Antibody Fv design against an Armatimonadota carboxypeptidase regulatory-like domain

The target was a carboxypeptidase regulatory-like domain-containing protein from Armatimonadota, possibly a single domain of the full protein. Its site combined strands bearing charged and aromatic side chains with neighbouring loops. All structures and binding effects here were computed rather than measured, and the predictions may be mistaken.

Target sequence: MKYVTVRVIDSNGRPQSDVRVSLLVYQTLASGMKTPQYTSSNGEANFDLDIDQFAEISVYVKGEERISRGSVKAEYRIIV

Starting Fv: VH: QVQLLESGAELARPGASVKLSCKASGYTFTKSKIQWVRQRPGQGLEWIGAIDPKNGNTRYSQKFKGKATLTADTSSSTASMQLSSLASEDSAVYYCAREVDGNFYWGQGTSVTVSS VL: DIQMTQSPSSLSASLGGKVTITCKANQDIHKVVAWYQHKPGKGPRLLIYYASSLHSGISSRFSGSGSGRDYSFSISNLEPEDAATYYCLQNFSEPVTFGGGTKLEIK

The predicted pose of the binder on its target:
Amino acid sequence: MKYVTVRVIDSNGRPQSDVRVSLLVYQTLASGMKTPQYTSSNGEANFDLDIDQFAEISVYVKGEERISRGSVKAEYRIIV
Amino acid sequence: QVQLLESGAELARPGASVKLSCKASGYTFTKSKIQWVRQRPGQGLEWIGAIDPKNGNTRYSQKFKGKATLTADTSSSTASMQLSSLASEDSAVYYCAREVDGNFYWGQGTSVTVSS
Amino acid sequence: DIQMTQSPSSLSASLGGKVTITCKANQDIHKVVAWYQHKPGKGPRLLIYYASSLHSGISSRFSGSGSGRDYSFSISNLEPEDAATYYCLQNFSEPVTFGGGTKLEIK
């Protein structure tokens, strides 16, 4: 189990609540979308990923790709 | 054996309200969102909205704002939808569904008939 | 809102045959599309998710493909129990939207 946090902030560093965040997971036999999450009042969306060590993800915020397919990180910061 | 058991058929008059229930079993109720969808006679499927039982947060299709109200009771593992100001066009089969990774796992549906 | 245009709206086919149903989105949905079978009196049943992945316990007679805006769903070696209405569902973007459905009859 790998835990990923996506933090969404504005250009002034203020957390953005109620923002839809999606992860697409790329694996040989189990690629797909994780259940979309909406950011909390502190601007965070949290994901519990059951993925292998070579899996990659891309991060979508409000339907737009903000992090291109790449290695999974524990935390992402997204300015909207 | 994951199961969503929806409440029984409803017959209502125009202007009334009904409350439909969706009892979950076989999984941790707070770990999955509950989606609501309807199908009017001879029509396709329409998304109504969703509730996250963990925190009570709701999302509504614009069409159903003011029509549908979604709640969840974690002590009974039950999601509910209240439909208000019923009209004949609200006659439909209403489904609840558990969402896992963007995919829906549906209950059997509840028929609502609105007649004068 | 993402519009899903599903075709055909109905079709008839013979036992043992093959049918193909399509859904076209009005914008890229990044393969976040699933296909459901719906029979009267029951809730829809998940067959295919993420455009091409077969759901656990579903016959390999069902398949899906596509990318971008264009997606296809096929049933091979048709059996009598395949008579149903089939829907695509996109959940890439809110609101969740469905194709108009395809009613399949087996003659």

Numbering is sequential along each chain. Binder residues are marked VH or VL, and unmarked residues belong to the target. The strands contributed D18, R20, L24, Y38 and Y60 to the site, while the loops supplied the stretch from A30 to P36, along with K62 and G63. Each variant was made from, and compared with, the best design up to that point, called the parent sequence.

VH K33Y replaced a CDR-H1 lysine that hydrogen-bonded to the backbone of target P36. The modelled interaction got much stronger, and this variant became the parent sequence. Tyrosine kept the hydrogen bond and added packing against T35, P36 and Y38. Its rigid ring probably filled space that the thin, flexible lysine had left open.

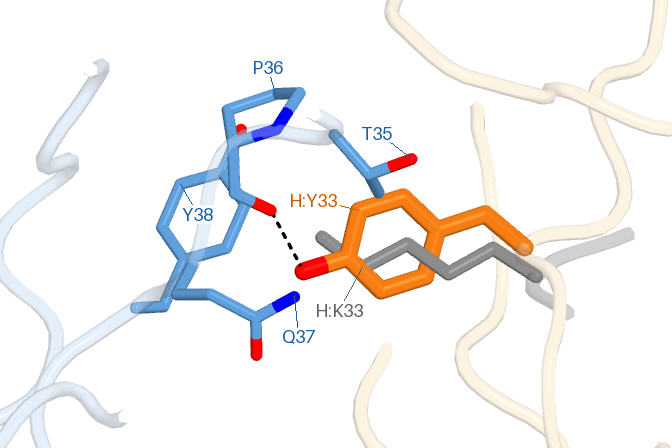
VH K33Y beside target T35, P36, Q37 and Y38, with the old side chain gray, the new one orange and the target's residues blue. Dashes in these pictures mark polar contacts in a single prediction; the description keeps to bonds found in a majority of the models.

VH Y33D was combined with VL N91E/F92V. Besides the new tyrosine, this changed two CDR-L3 residues whose backbones hydrogen-bonded to R20; VL N91 made a further bond to R20, and VL F92 lay against Y60 and G63. The variant scored far below the parent sequence and had no reliable binding pose. Losing two aromatic rings was a plausible cause, though the mutations could not be separated.

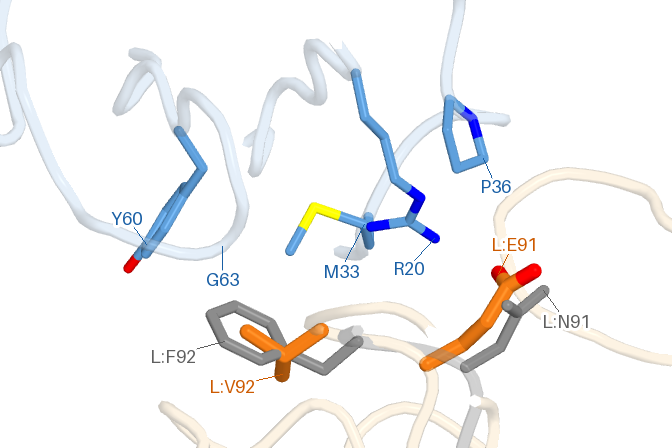
VL N91E/F92V with target R20, M33, P36, Y60 and G63.

VH Y33K/D101N restored the starting lysine and neutralised a CDR-H3 aspartate, which packed and formed a salt bridge with K34 and made several hydrogen bonds to T35. The modelled interaction became much weaker. The lysine touched T35 and bonded to P36 but missed Y38, while the asparagine kept only a backbone bond to T35. Giving up the tyrosine could have explained the drop alone, leaving the cost of the lost charge uncertain.

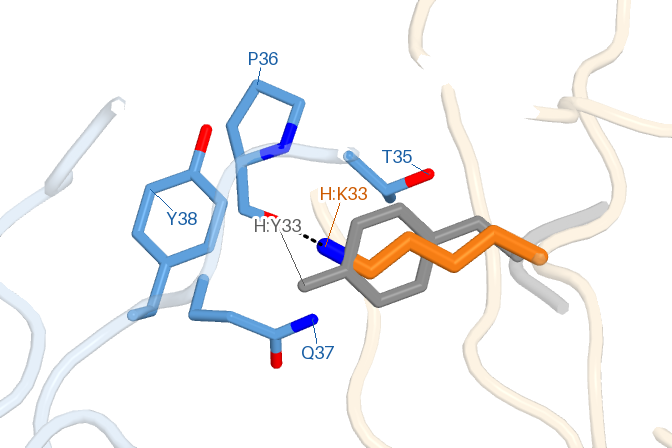
VH Y33K near target T35, P36 and Y38.

VH D101E/G102L with VL N91L altered the K34 partner, an adjacent glycine that grazed M33 and T35, and the asparagine bonded to R20. The result fell far below the parent sequence, without a dependable pose. Two enlarged CDR-H3 side chains may have crowded the target loop.

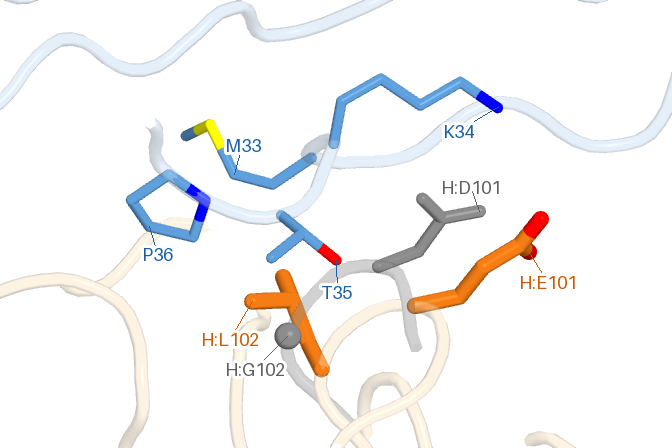
VH D101E/G102L beside target M33, K34, T35 and P36.

VH G102L on its own changed just that glycine, with its slight contact to M33 and T35. Again the modelled interaction was far weaker and no convincing pose emerged. This mutation was therefore enough to account for the preceding result. Glycine probably left necessary room or permitted a backbone shape that leucine disfavours.

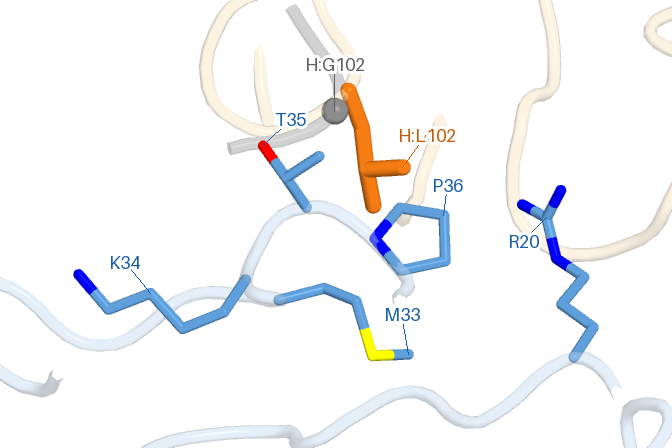
VH G102L with target R20 and the loop from M33 to P36.

VL V32I/S93M enlarged a CDR-L1 valine resting on M33 and a CDR-L3 serine that only brushed R20. The variant scored about level with the parent sequence and was not kept. Isoleucine stayed on M33, methionine reached G63, and VL Y50 gained contact with L24, but VL F92 lost its backbone bond to R20. These changes may have cancelled out.

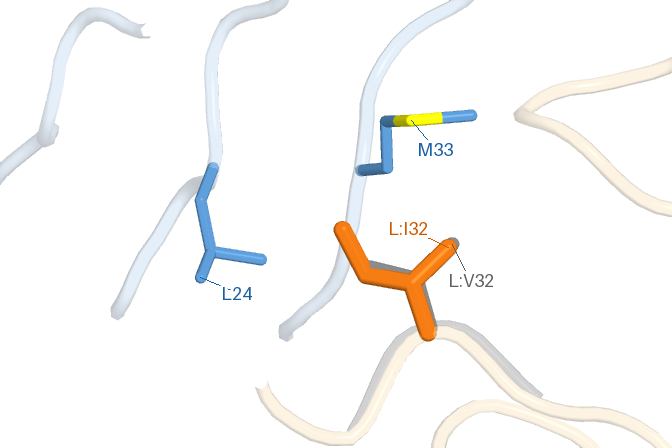
VL V32I next to target L24 and M33.

VH R59P removed a CDR-H2 arginine that formed a salt bridge with D18 and packed against Y38. This made the modelled interaction much weaker. Proline still touched Y38, and VL H30 picked up L24, but the salt bridge was gone. The charge pair probably mattered, although proline might also have strained the backbone.

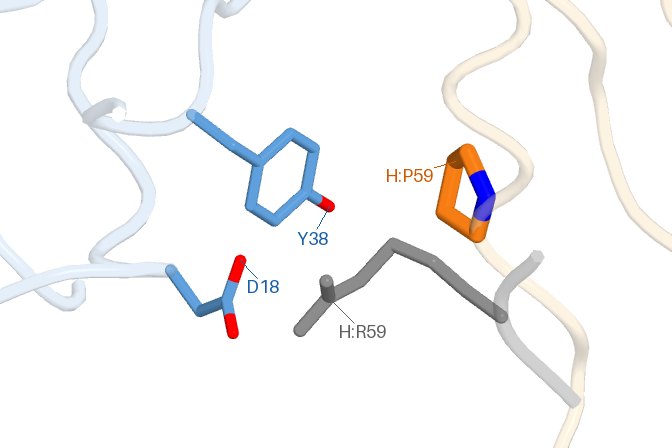
VH R59P with target D18 and Y38.

VH R59F/D101L with VL F92L placed hydrophobic residues at the partners of D18 and K34, and shrank the side chain lying on Y60 and G63. The variant scored far below the parent sequence. Its pose shifted: VH F59 touched Y38, VH L101 moved onto V25, A30 and G32, and VL L92 met M33 and Y60. New polar contacts, including a salt bridge from VH K54 to D48, apparently could not make up for the two original charge pairs and other lost contacts.

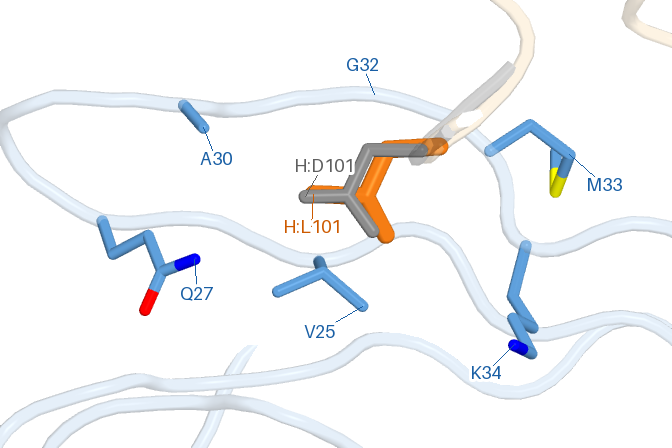
VH D101L near target V25, A30, G32 and M33, with the old binder laid onto the new pose.

VH Y33L/V100H changed the tyrosine covering T35, P36 and Y38, plus a CDR-H3 valine at the fringe of T35. A large weakening of the modelled interaction followed. Leucine reached only T35, and histidine remained as peripheral as valine had been. The missing ring and hydroxyl were the likelier cause.

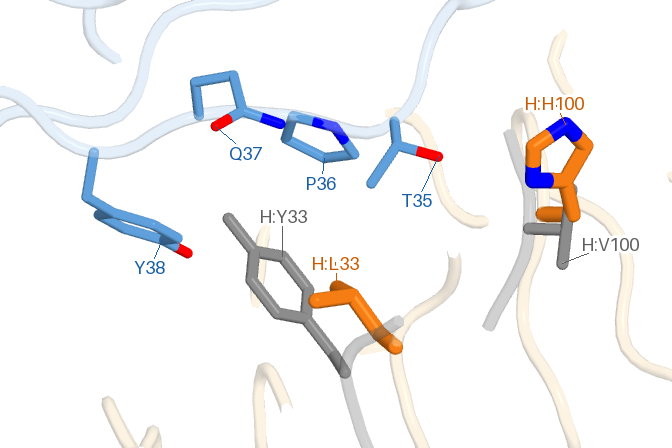
VH Y33L/V100H beside target T35, P36 and Y38.

VH Y33T exchanged only that tyrosine, with its packing and its bond to the P36 backbone. It scored far below the parent sequence. Threonine made no stable contact with the target, suggesting that a hydroxyl was of little use on so short a side chain.

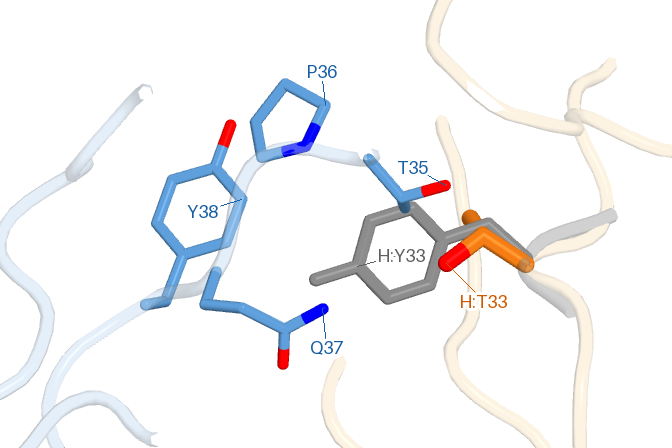
VH Y33T with target T35, P36, Q37 and Y38.

VL H30L/Y49R replaced a CDR-L1 histidine that packed against and hydrogen-bonded to Y60, and a framework tyrosine that skimmed A30 and S31. The modelled interaction got much weaker, and the pose could not be trusted. Leucine could not supply the hydrogen bond and arginine may have disturbed the framework, but neither effect was isolated.

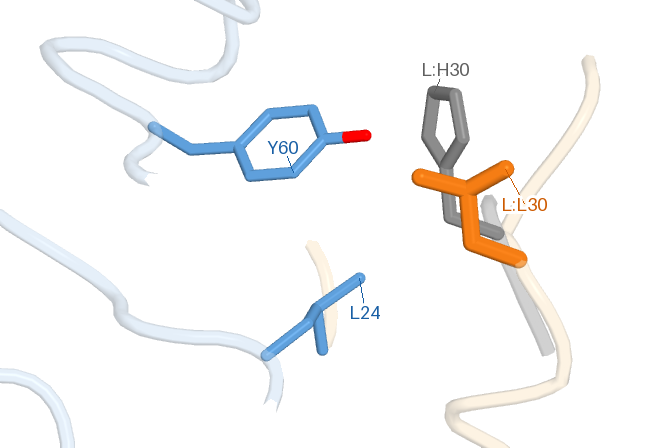
VL H30L near target L24 and Y60.

VH Y33L with VL N91L/S93K changed the tyrosine over P36 and two CDR-L3 residues, one bonded to R20 and one just within its reach. This variant landed far below the parent sequence. VH L33 again touched only T35. VL L91 kept the backbone bond to R20, lost the other and packed on M33, while VL K93 reached G63. As with the earlier leucine, loss of the tyrosine probably dominated.

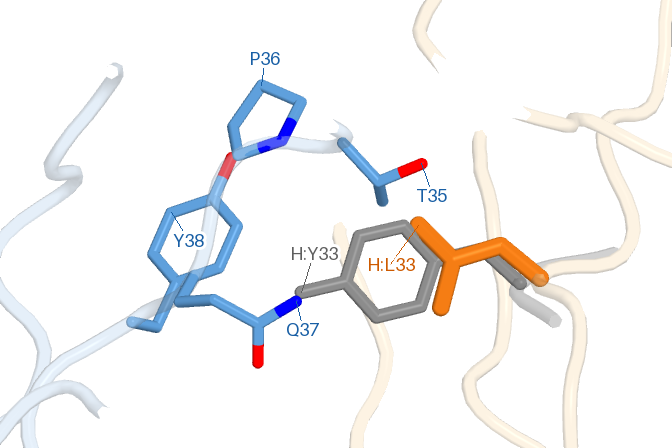
VH Y33L beside target T35, P36 and Y38.

VL H30K/V32I/F92L altered both residues on Y60 and the valine on M33. The modelled interaction was essentially unchanged, so the parent sequence stayed. Lysine packed on Y60 without the hydrogen bond, while isoleucine and leucine preserved their predecessors' contacts. VL Y50 gained packing with L24, and VL E94 with R20 and Y38. This patch seemed to tolerate varied side chains, and the histidine's bond looked dispensable in this combination.

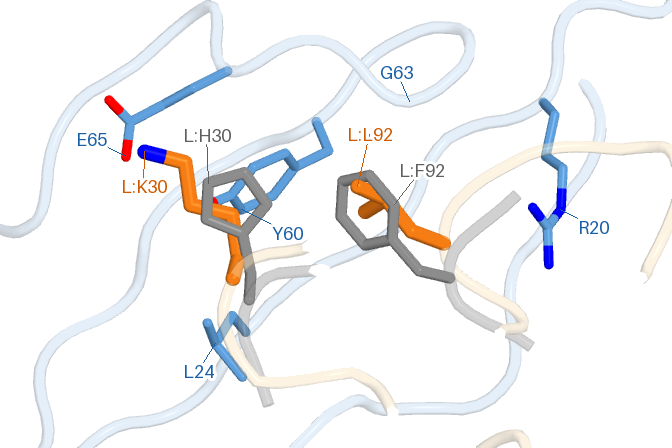
VL H30K/F92L with target R20, L24, Y60 and G63.

VH R59V/D101V put valines in place of the residues paired with D18 and K34. The score dropped far below that of the parent sequence, and no reliable pose was found. Short nonpolar side chains could form neither salt bridge, which probably left the heavy chain poorly anchored.

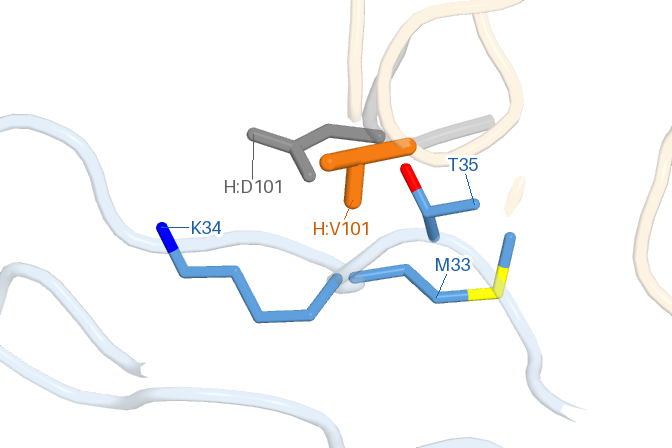
VH D101V near target M33, K34 and T35, with the variant laid onto the earlier design's pose.

VH Y33W/D101E with VL S53L enlarged the tyrosine over P36, the aspartate at K34 and T35, and a CDR-L2 serine with no lasting target contact. The modelled interaction was much weaker, with an uncertain pose. Aromatic character and negative charge both survived, so exact size and hydrogen-bond geometry may have mattered too.

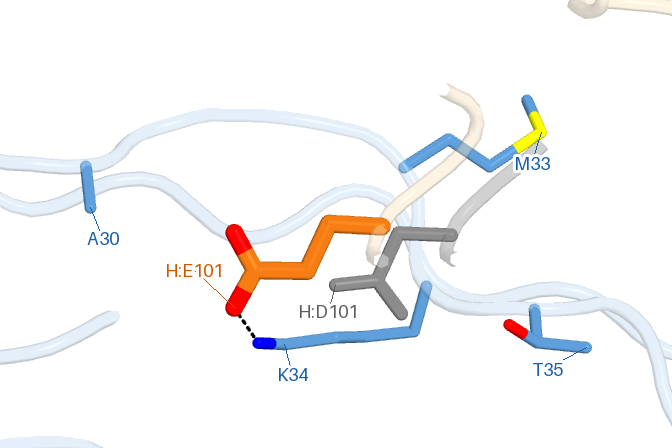
VH D101E with target A30, M33, K34 and T35.

VH Y33F/D101T with VL F92M removed the hydroxyl facing P36, the charge facing K34 and the ring on Y60 and G63. It scored far below the parent sequence and lacked a credible pose. Losing polar contacts on both sides of T35 was a possible explanation, but no single mutation could be blamed.

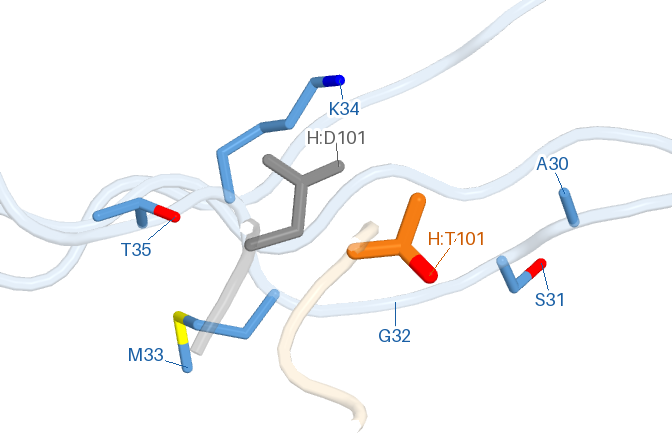
VH D101T beside the target loop from A30 to T35.

VL N91D/F92L changed the two residues whose backbones bonded to R20, the second also packing on Y60 and G63. The modelled interaction got stronger, and the variant became the parent sequence. Aspartate kept its backbone bond, formed a salt bridge with R20 and touched M33, while leucine retained only Y60. VL V32 gained packing with L24, and VL E94 with R20 and Y38. The new charge pair, a better seating of CDR-L3, or both may have helped.

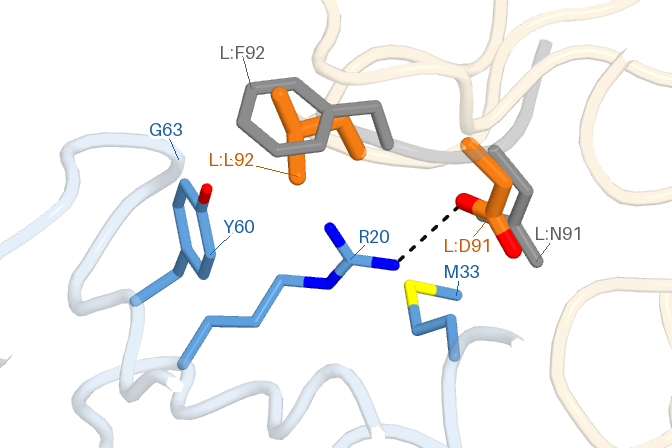
VL N91D/F92L with target R20, M33, Y60 and G63.

VL V32I/D91N/S93M changed the valine now on L24 and M33, reversed the aspartate paired with R20, and replaced the serine bordering R20, K62 and G63. It scored above the parent sequence and was carried forward. Isoleucine touched M33 alone, asparagine hydrogen-bonded to R20, and both VL M93 and VL L92 packed on G63. VL E94 took over the salt bridge to R20, so aspartate at VL 91 was not required. VL V32I/S93M had made no difference alongside VL F92, suggesting that the smaller leucine let these residues fit together better.

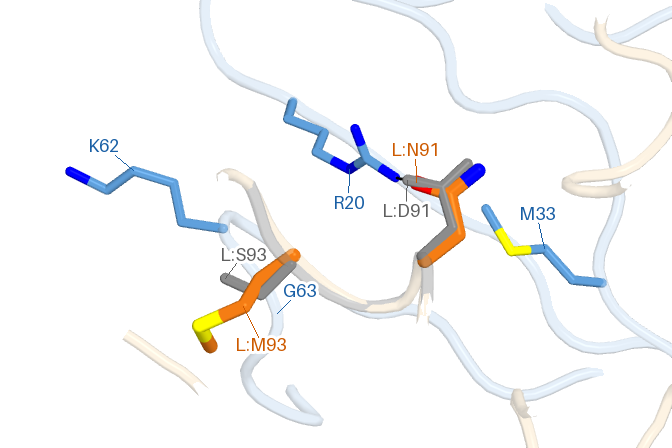
VL D91N/S93M with target R20, M33, K62 and G63.

That variant was the best design overall. It carried VH K33Y and VL V32I/F92L/S93M, had a confidently predicted interface, and scored far above the starting Fv.

Final Fv: VH: QVQLLESGAELARPGASVKLSCKASGYTFTKSYIQWVRQRPGQGLEWIGAIDPKNGNTRYSQKFKGKATLTADTSSSTASMQLSSLASEDSAVYYCAREVDGNFYWGQGTSVTVSS VL: DIQMTQSPSSLSASLGGKVTITCKANQDIHKIVAWYQHKPGKGPRLLIYYASSLHSGISSRFSGSGSGRDYSFSISNLEPEDAATYYCLQNLMEPVTFGGGTKLEIK

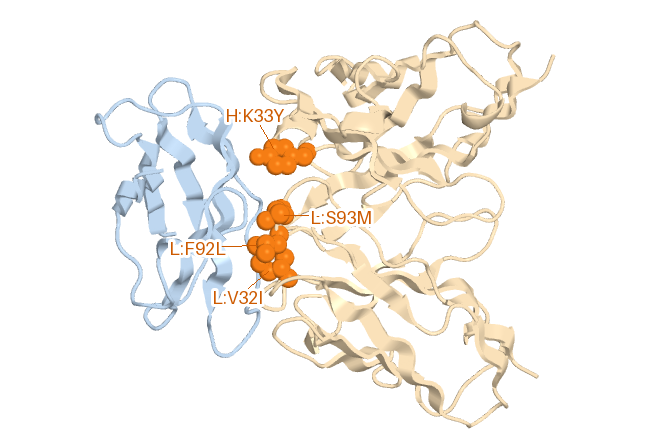
The whole final complex, with the target pale blue, the binder pale orange and side chains differing from the start shown as orange spheres.

On the heavy chain, the predictions favored tyrosine at VH 33, long enough to cover T35, P36 and Y38 while bonding to the P36 backbone. They also favored arginine at VH 59 opposite D18, aspartate at VH 101 against K34 and T35, and glycine at VH 102. The case for the aspartate was less direct, since it was never mutated alone.

On the light chain, they favored backbone hydrogen bonding to R20 with an acidic partner nearby, supplied in the best design by VL N91 and VL E94. Hydrophobic side chains suited VL 32 against M33 and VL 92 and 93 around Y60 and G63, with their benefit depending on the combination. Histidine or lysine at VL 30 could cover Y60, and VL Y50 lay over L24, S31 and G32. The predictions argued against shortening VH 33, adding bulk at VH 102, or trading the heavy chain's salt bridges for hydrophobic contacts.